# Designing a nanobody against an Imperialibacter protein

The target is a secretion system C-terminal sorting domain-containing protein from an unclassified Imperialibacter, possibly just one of its domains.

Target sequence: MAPAVTGVGDNLADKVQVYPNPAQSYIEVMLPDNITKASYRLTQISGQVVKYGDMQLNGGKTKITVEDIGPGVYLLDISGVRYTEVFRVIKN

Starting nanobody, numbered sequentially along the chain: QVQLVESGGGLVQAGGSLRLSCAASGFTSVIDLMAWYRQAPGKEREWVAAIIVVIGKPKYADSVKGRFTISRDNAKNTVYLQMNSLKPEDTAVYYCYVTALGRYWGQGTQVTVSA

A model of the two together, with the target as the first chain:
Amino acid sequence: MAPAVTGVGDNLADKVQVYPNPAQSYIEVMLPDNITKASYRLTQISGQVVKYGDMQLNGGKTKITVEDIGPGVYLLDISGVRYTEVFRVIKN
Amino acid sequence: QVQLVESGGGLVQAGGSLRLSCAASGFTSVIDLMAWYRQAPGKEREWVAAIIVVIGKPKYADSVKGRFTISRDNAKNTVYLQMNSLKPEDTAVYYCYVTALGRYWGQGTQVTVSA
């Protein structure tokens, strides 16, 4: 499930899909075709970073495995050259 | 009603400094991200600096590292951008950006750096 919340104006968040949400074993991120490089951080809402890495976006998609982290609410922070954004993700 | 109010823009000579402020009000949900973007004429909008609120540690675009400092006043939901050693290339409209339940842009404040 893509993030449900959008803001006003043009921004990357309107063109990004993050699913499934809630997640169980993985989070798939779909970015617009013109973005080929990005990085991510997955952070507990307590502030602890639990996973991070580079995204190699071939065909606009990548998967982040989450089977190794506990249930809870996380912030998925995605950053590229011209943008940075955060998504709330629930892990079951 | 959500409002983002930027201030502090203006005209400055190269090498100079400016401090931008963005006061966020009317939010009824947790703020996750506070950031500054900029857009020069004819160019795409680009991020400059950001704070993921729960982490608290700033991050910066490569073009401004060492010159710009983002900070936040926890009590007032206000984010600042201290811009030092300004270059003509920094000339742009600077926008405050906030992610909470929704995603919100300020109206922008003009920064002009003369050679």

Every structure and outcome here is computed, so each verdict is a prediction and not a laboratory measurement.

## The CDR loops and the target's charged residues

Q: Step 1 makes K57R in CDR2 and Y97R in CDR3 of the starting design. What happens?

A: The pair is predicted to boost binding and becomes the reference, the design on which further changes build. Binder Tyr97 touches and hydrogen-bonds to target Glu85, whereas Arg97 forms salt bridges with Glu85 and Asp14 and rests against Ala13. Binder Lys57 has no stable contact, while Arg57 pairs with target Asp77, though close to the like-charged Arg41. Matching these acidic residues plausibly helps, but the pose also shifts, and neither change can claim the gain alone.

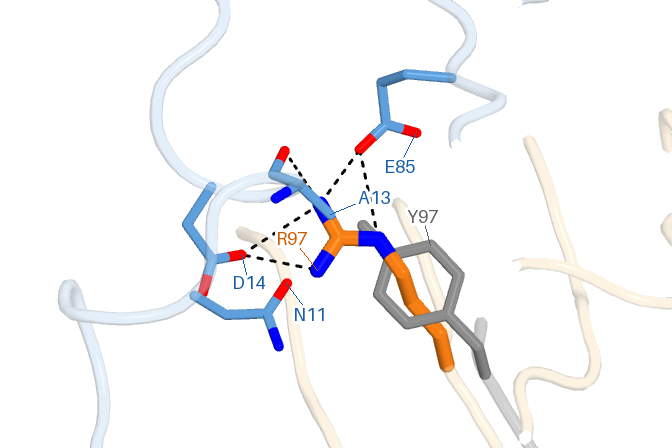
Y97R near target Ala13, Asp14 and Glu85, with the old side chain gray, the new one orange and target residues blue. In every panel, a dashed line is a polar contact in that particular model; only those that persist from model to model count as bonds in the text.

Q: How does step 2 fare with L33I in CDR1 and T99E in CDR3?

A: It scores far below the reference. There, binder Leu33 lies against target Glu85 and Val86, and binder Thr99 hydrogen-bonds to Glu85. The variant has no reliable pose to inspect, but a glutamate beside Glu85 could be repelled.

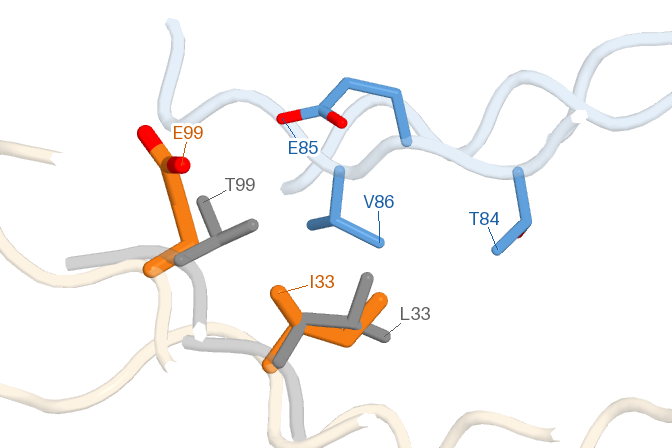
L33I and T99E with target Thr84, Glu85 and Val86.

Q: Step 3 tries V54A in CDR2. What is the result?

A: Predicted binding is about the same, and the reference stays. Binder Val54 sits against target Ile45, while alanine only grazes Ile45 and Leu75. This small hydrophobic contact seems to contribute little.

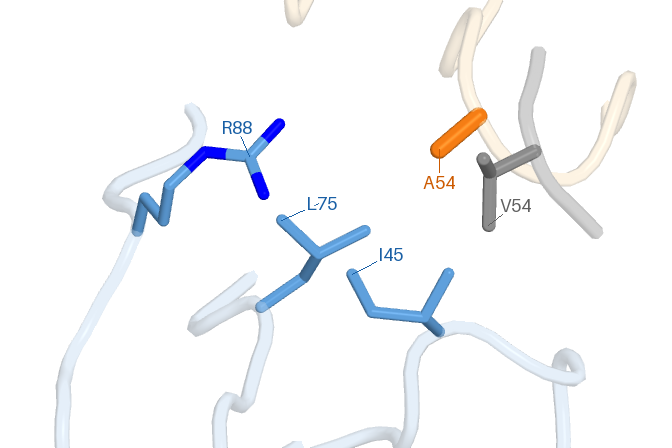
V54A with target Ile45, Leu75 and Arg88.

Q: What comes of R97Y and T99P in step 4?

A: They are expected to hurt greatly. Binder Tyr97 merely brushes target Glu85, giving up both of the arginine's salt bridges. Binder Pro99 still touches Glu85 but cannot donate threonine's hydrogen bond. Either loss may matter, and some framework contacts disappear too.

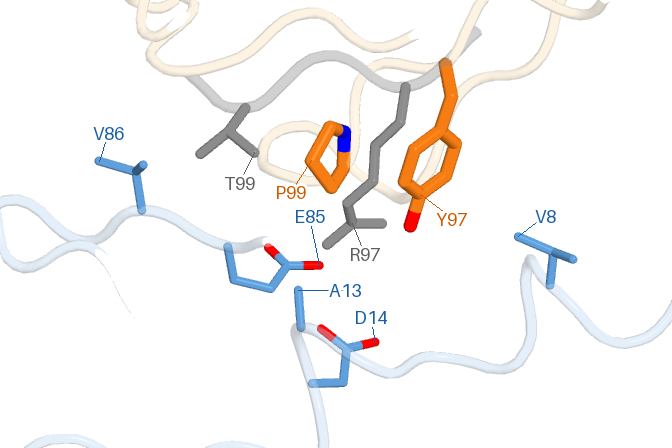
R97Y and T99P near target Ala13, Asp14, Glu85 and Val86.

Q: Step 5 combines D32Y in CDR1 with R57N. Where does it land?

A: It scores below the reference. Binder Tyr32 leans on target Leu75 and Arg88, but lacks the aspartate's salt bridge to Arg88. Binder Asn57 loses the bridge to target Asp77 and finds no lasting partner. The new packing apparently cannot replace two charge pairs.

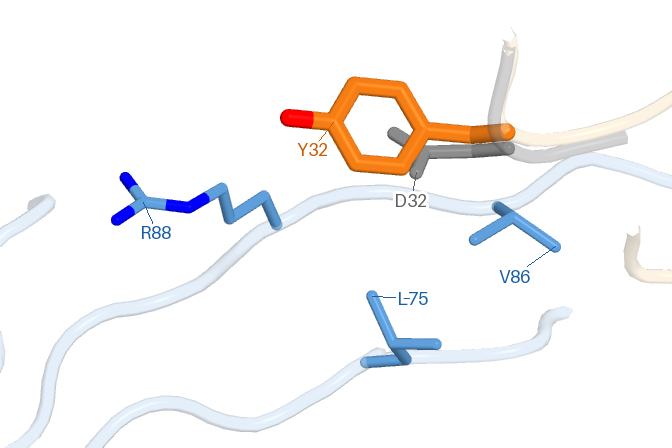
D32Y with target Leu75, Val86 and Arg88.

Q: What do R57P and R97W do in step 6?

A: Together they are predicted to diminish binding sharply. Both remove binder arginines that pair with target acids: Asp77 for Arg57, and Asp14 and Glu85 for Arg97. No dependable pose emerges, so lost charge and poor fit cannot be told apart.

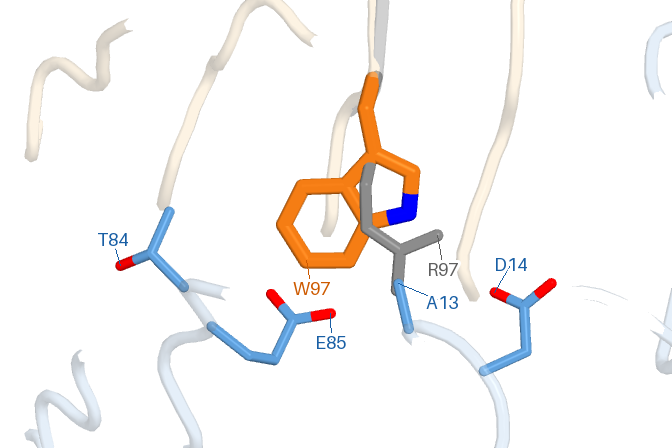
R97W laid onto the earlier design's pose, near target Ala13, Asp14 and Glu85.

## CDR1, CDR2 and the faces of the target's strands

Q: Step 7 introduces V54E and R57Y. How does it compare?

A: It falls far below the reference. Binder Glu54 leaves target Ile45 for a salt bridge with Arg88, while binder Asp32 loses its own bridge to that arginine. Binder Tyr57 touches and hydrogen-bonds to target Arg41 instead of pairing with Asp77. The pose shifts, and the new bridge seems only to displace an existing one.

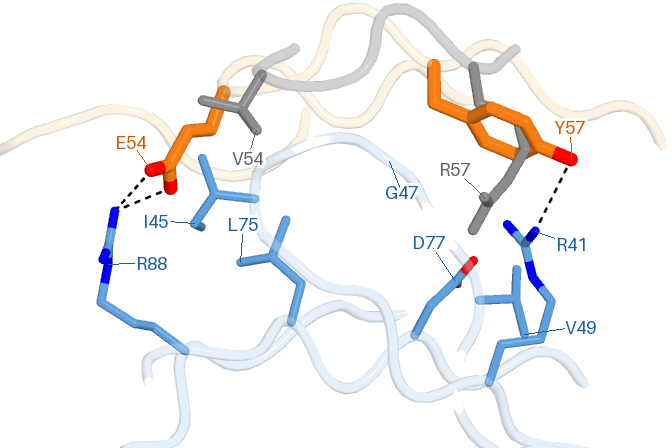
R57Y and V54E with target Arg41, Ile45, Asp77 and Arg88.

Q: What follows from L33V and I55V in step 8?

A: The pair is expected to hurt badly. Binder Val33 keeps target Val86 but no longer reaches Glu85, while binder Val55 touches target Gly47 just as isoleucine does. Shorter side chains may pack less snugly, though these modest differences hardly explain so large a drop.

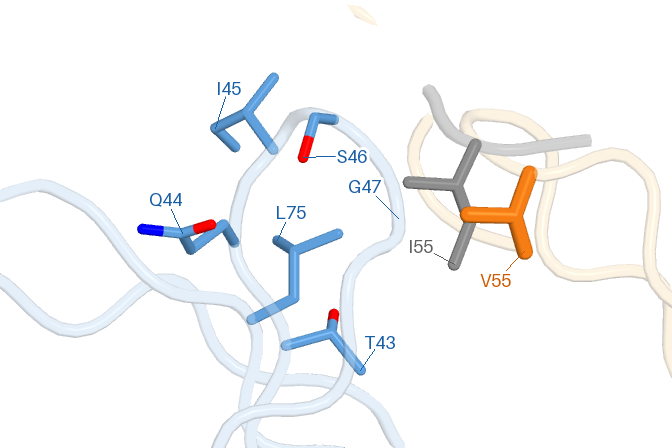
I55V with target Thr43, Ile45, Gly47 and Leu75.

Q: Step 9 pairs V30F in CDR1 with I55L. What is the verdict?

A: It scores about level with the reference and is not kept. Binder residue 30 only skims target Arg88, whether valine or phenylalanine. Binder Leu55 trades target Gly47 for Thr43 and Leu75, suggesting that this patch accepts more than one hydrophobic arrangement.

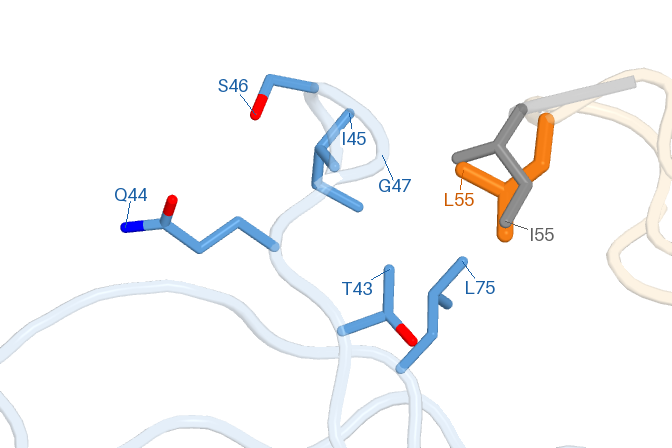
I55L with target Thr43, Ile45, Gly47 and Leu75.

Q: How does I52Y in CDR2 perform in step 10?

A: It is predicted to diminish binding. Binder Tyr52 keeps isoleucine's contacts with target Asp77 and Val86 and adds a hydrogen bond to Asp77. However, binder Leu33 loses target Glu85, and binder Trp105 loses target Asn11. The larger ring may unsettle the surrounding fit by more than its new bond repays.

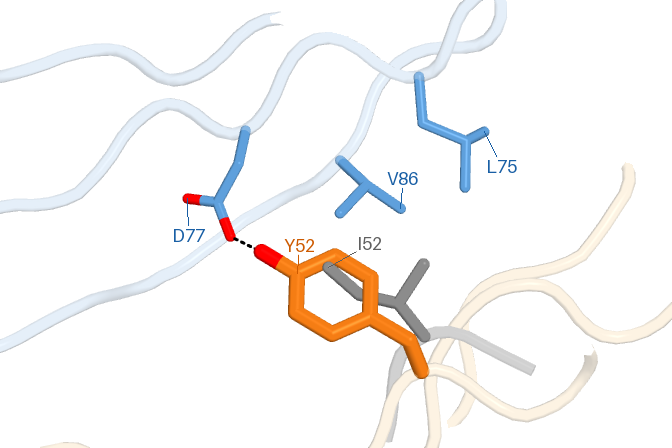
I52Y with target Leu75, Asp77 and Val86.

Q: Step 11 makes L33T and R97Y. What happens?

A: The design scores well below the reference, a large drop. Binder Thr33 retains target Val86 but not Glu85. Binder Tyr97 offers Glu85 a hydrogen bond in place of salt bridges to it and Asp14, and binder Thr99 lets go of Glu85. As in step 4, a weaker hold on this acidic patch is a likely contributor.

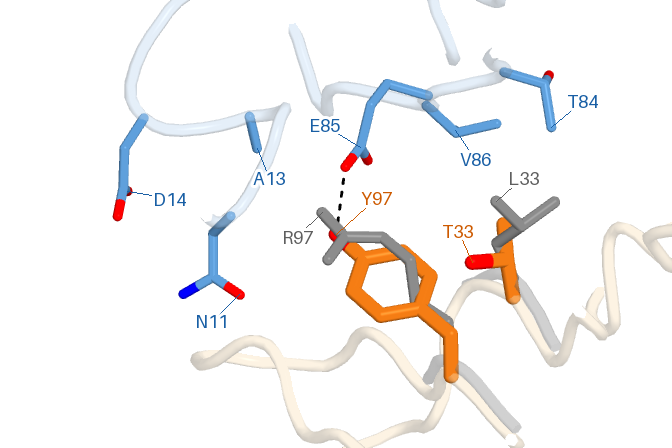
R97Y and L33T near target Asp14, Glu85 and Val86.

Q: What does P58L in CDR2 bring in step 12?

A: It is predicted to boost binding, and this design becomes the reference. Neither proline nor leucine at binder position 58 has a persistent target contact. Elsewhere, binder Arg57 now lies against target Arg41, and binder Arg45 against target Asn11. The effect is presumably indirect, perhaps because removing proline frees the backbone to settle differently.

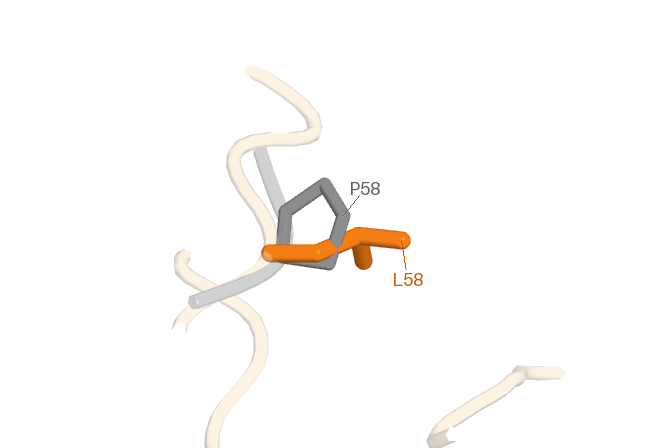
P58L, with no target residue close enough to be drawn.

## CDR3 and the neighbouring loop contacts

Q: Step 13 tests T99F. How does it fare?

A: It is expected to hurt severely. Binder Phe99 touches target Glu85 but cannot supply threonine's hydrogen bond. The pose shifts, separating binder Arg45 from target Asn11 and binder Ile52 from target Val86. A rigid, nonpolar ring appears ill suited to this spot beside an acid.

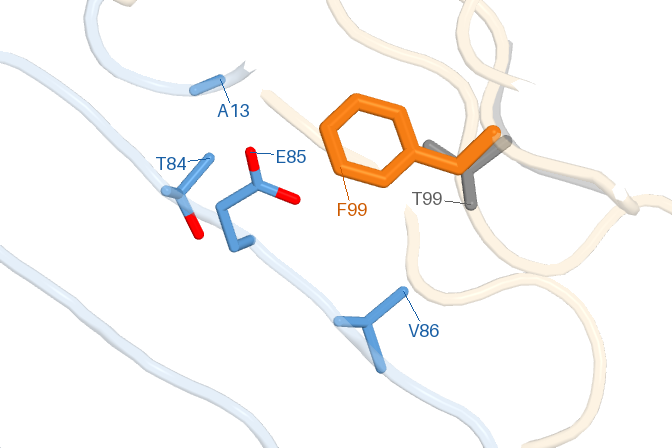
T99F near target Thr84, Glu85 and Val86.

Q: What is the outcome of L33Y with Y104E in CDR3, in step 14?

A: The pair scores far below the reference. Binder Tyr33 keeps target Val86 and hydrogen-bonds to the backbone of Thr84, but both it and binder Thr99 lose their packing on Glu85. Binder residue 104 has no regular contact in either form. The ring may crowd the site, or the added negative charge may disfavor the target's acidic patch.

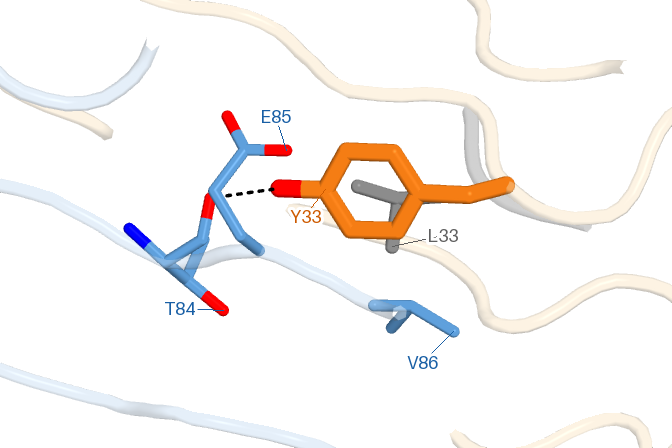
L33Y with target Thr84, Glu85 and Val86.

Q: Step 15 brings V30P and T99K together. What results?

A: Predicted binding is essentially unchanged, so neither is kept. Binder Pro30, like valine, hardly reaches target Arg88. Binder Lys99 gives up the hydrogen bond to target Glu85 and lies along Glu85 and Phe87. Binder Arg103 moves from packing on those two residues toward target Asp14. These gains and losses may cancel.

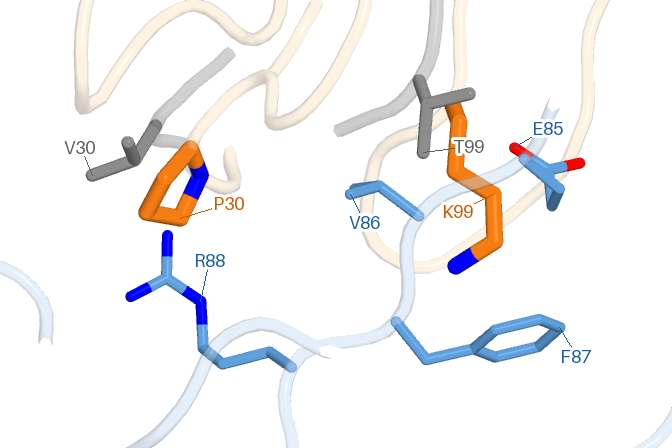
T99K and V30P with target Glu85, Phe87 and Arg88.

Q: How do R57H and K59H, both in CDR2, compare in step 16?

A: They are predicted to diminish binding. Binder Arg57 and Lys59 each form a salt bridge with target Asp77, and Lys59 also hydrogen-bonds to Ser79 and Thr84. In their place, His57 just brushes target Gly47 and Val49, and His59 bonds to Arg41. Shorter and mostly uncharged, the histidines leave Asp77 without either partner, the likely cost.

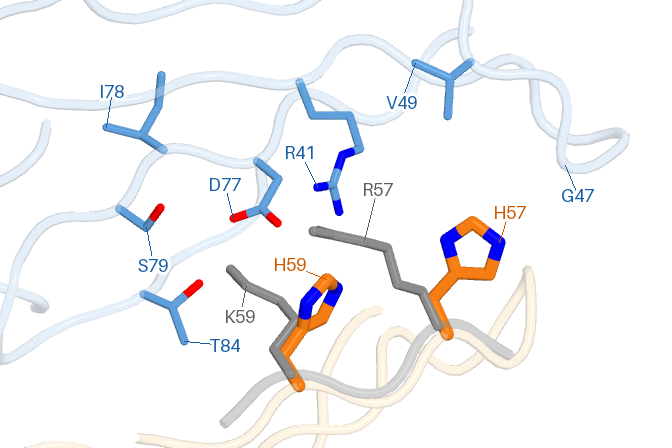
K59H and R57H with target Arg41, Asp77, Ser79 and Thr84.

Q: Step 17 makes D32Q alone. What is the effect?

A: It is expected to hurt. Binder Asp32 forms a salt bridge with target Arg88, whereas neutral glutamine only skims Val86, Phe87 and Arg88. Binder Ile52 also loses target Val86. With step 5, this suggests that the negative charge matters here.

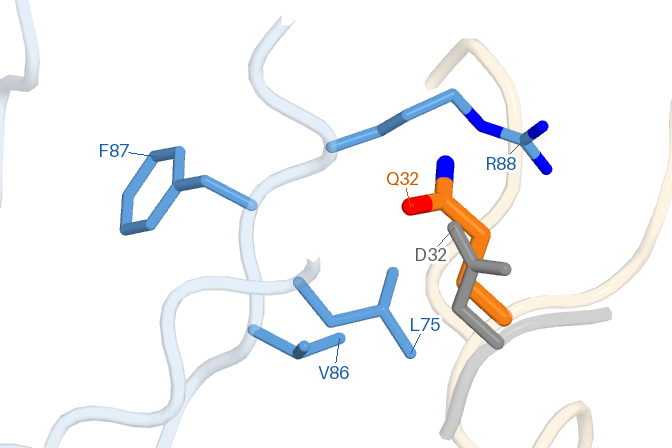
D32Q with target Val86, Phe87 and Arg88.

Q: What do T99K and L101S, both in CDR3, do in step 18?

A: The pair scores above the reference and is kept. Binder Lys99 lies along target Glu85 and Phe87, trading threonine's hydrogen bond to Glu85 for one to the backbone of Val86. Binder Arg103 gives up its own bond to that backbone and engages target Asp14. Binder residue 101 has no stable contact before or after. Since T99K brings no gain alongside V30P, the accompanying change seems to matter, and neither T99K nor L101S earns sole credit.

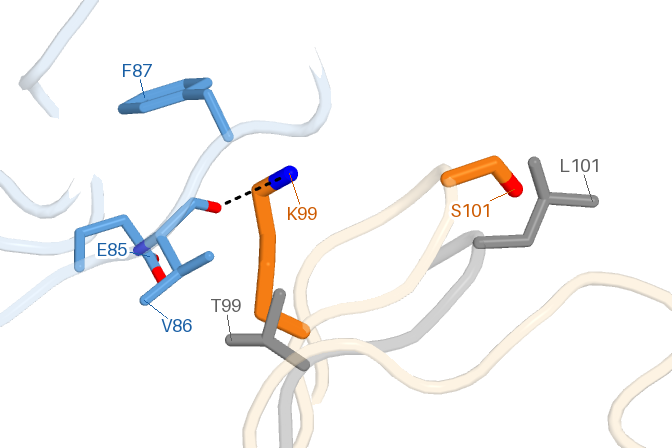
T99K and L101S with target Glu85, Val86 and Phe87.

## The whole interface

The step 18 design is the best overall, carrying K57R, P58L, Y97R, T99K and L101S. It scores far above the start, and its interface is predicted with confidence.

Final sequence: QVQLVESGGGLVQAGGSLRLSCAASGFTSVIDLMAWYRQAPGKEREWVAAIIVVIGRLKYADSVKGRFTISRDNAKNTVYLQMNSLKPEDTAVYYCRVKASGRYWGQGTQVTVSA

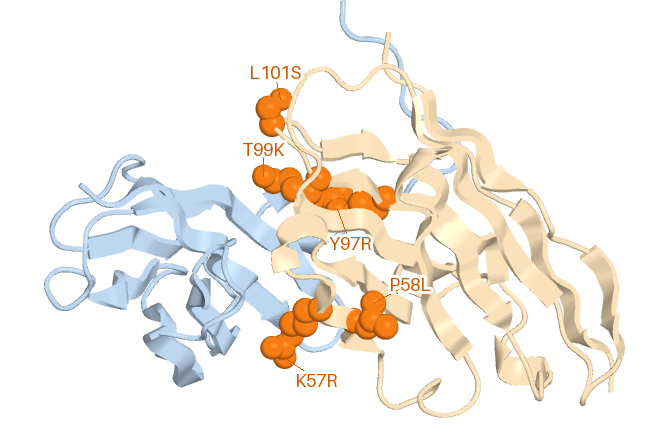
The whole final complex, with the target pale blue, the binder pale orange and side chains that differ from the start as orange spheres.

The predictions favor long, positively charged side chains at binder positions 97, 99 and 103, around target Asp14 and Glu85. They also favor binder Asp32 opposite target Arg88, and a positive partner for target Asp77. In the final model that partner is binder Lys59, while binder Arg57 rests against target Arg41.

Medium-sized aliphatic residues suit binder positions 33 and 52, over target Val86. Every replacement of Leu33 fares poorly, though always alongside another change. Binder positions 54 and 55 favor hydrophobic residues near target Ile45 and Leu75, with some latitude. Away from direct contact, leucine is preferred to proline at binder position 58, and position 30 seems tolerant. The framework supplies contacts that no step tests: binder Tyr37, Glu44 and Trp47 along target Arg82 to Thr84, and binder Arg45 and Trp105 at target Asn11.

The predictions argue against aromatic rings at binder positions 52 and 99, and against neutralizing Asp32. Less certainly, because the changes come in pairs, they disfavor removing the positive charges at 57, 59 or 97 and adding acids at 54, 99 or 104.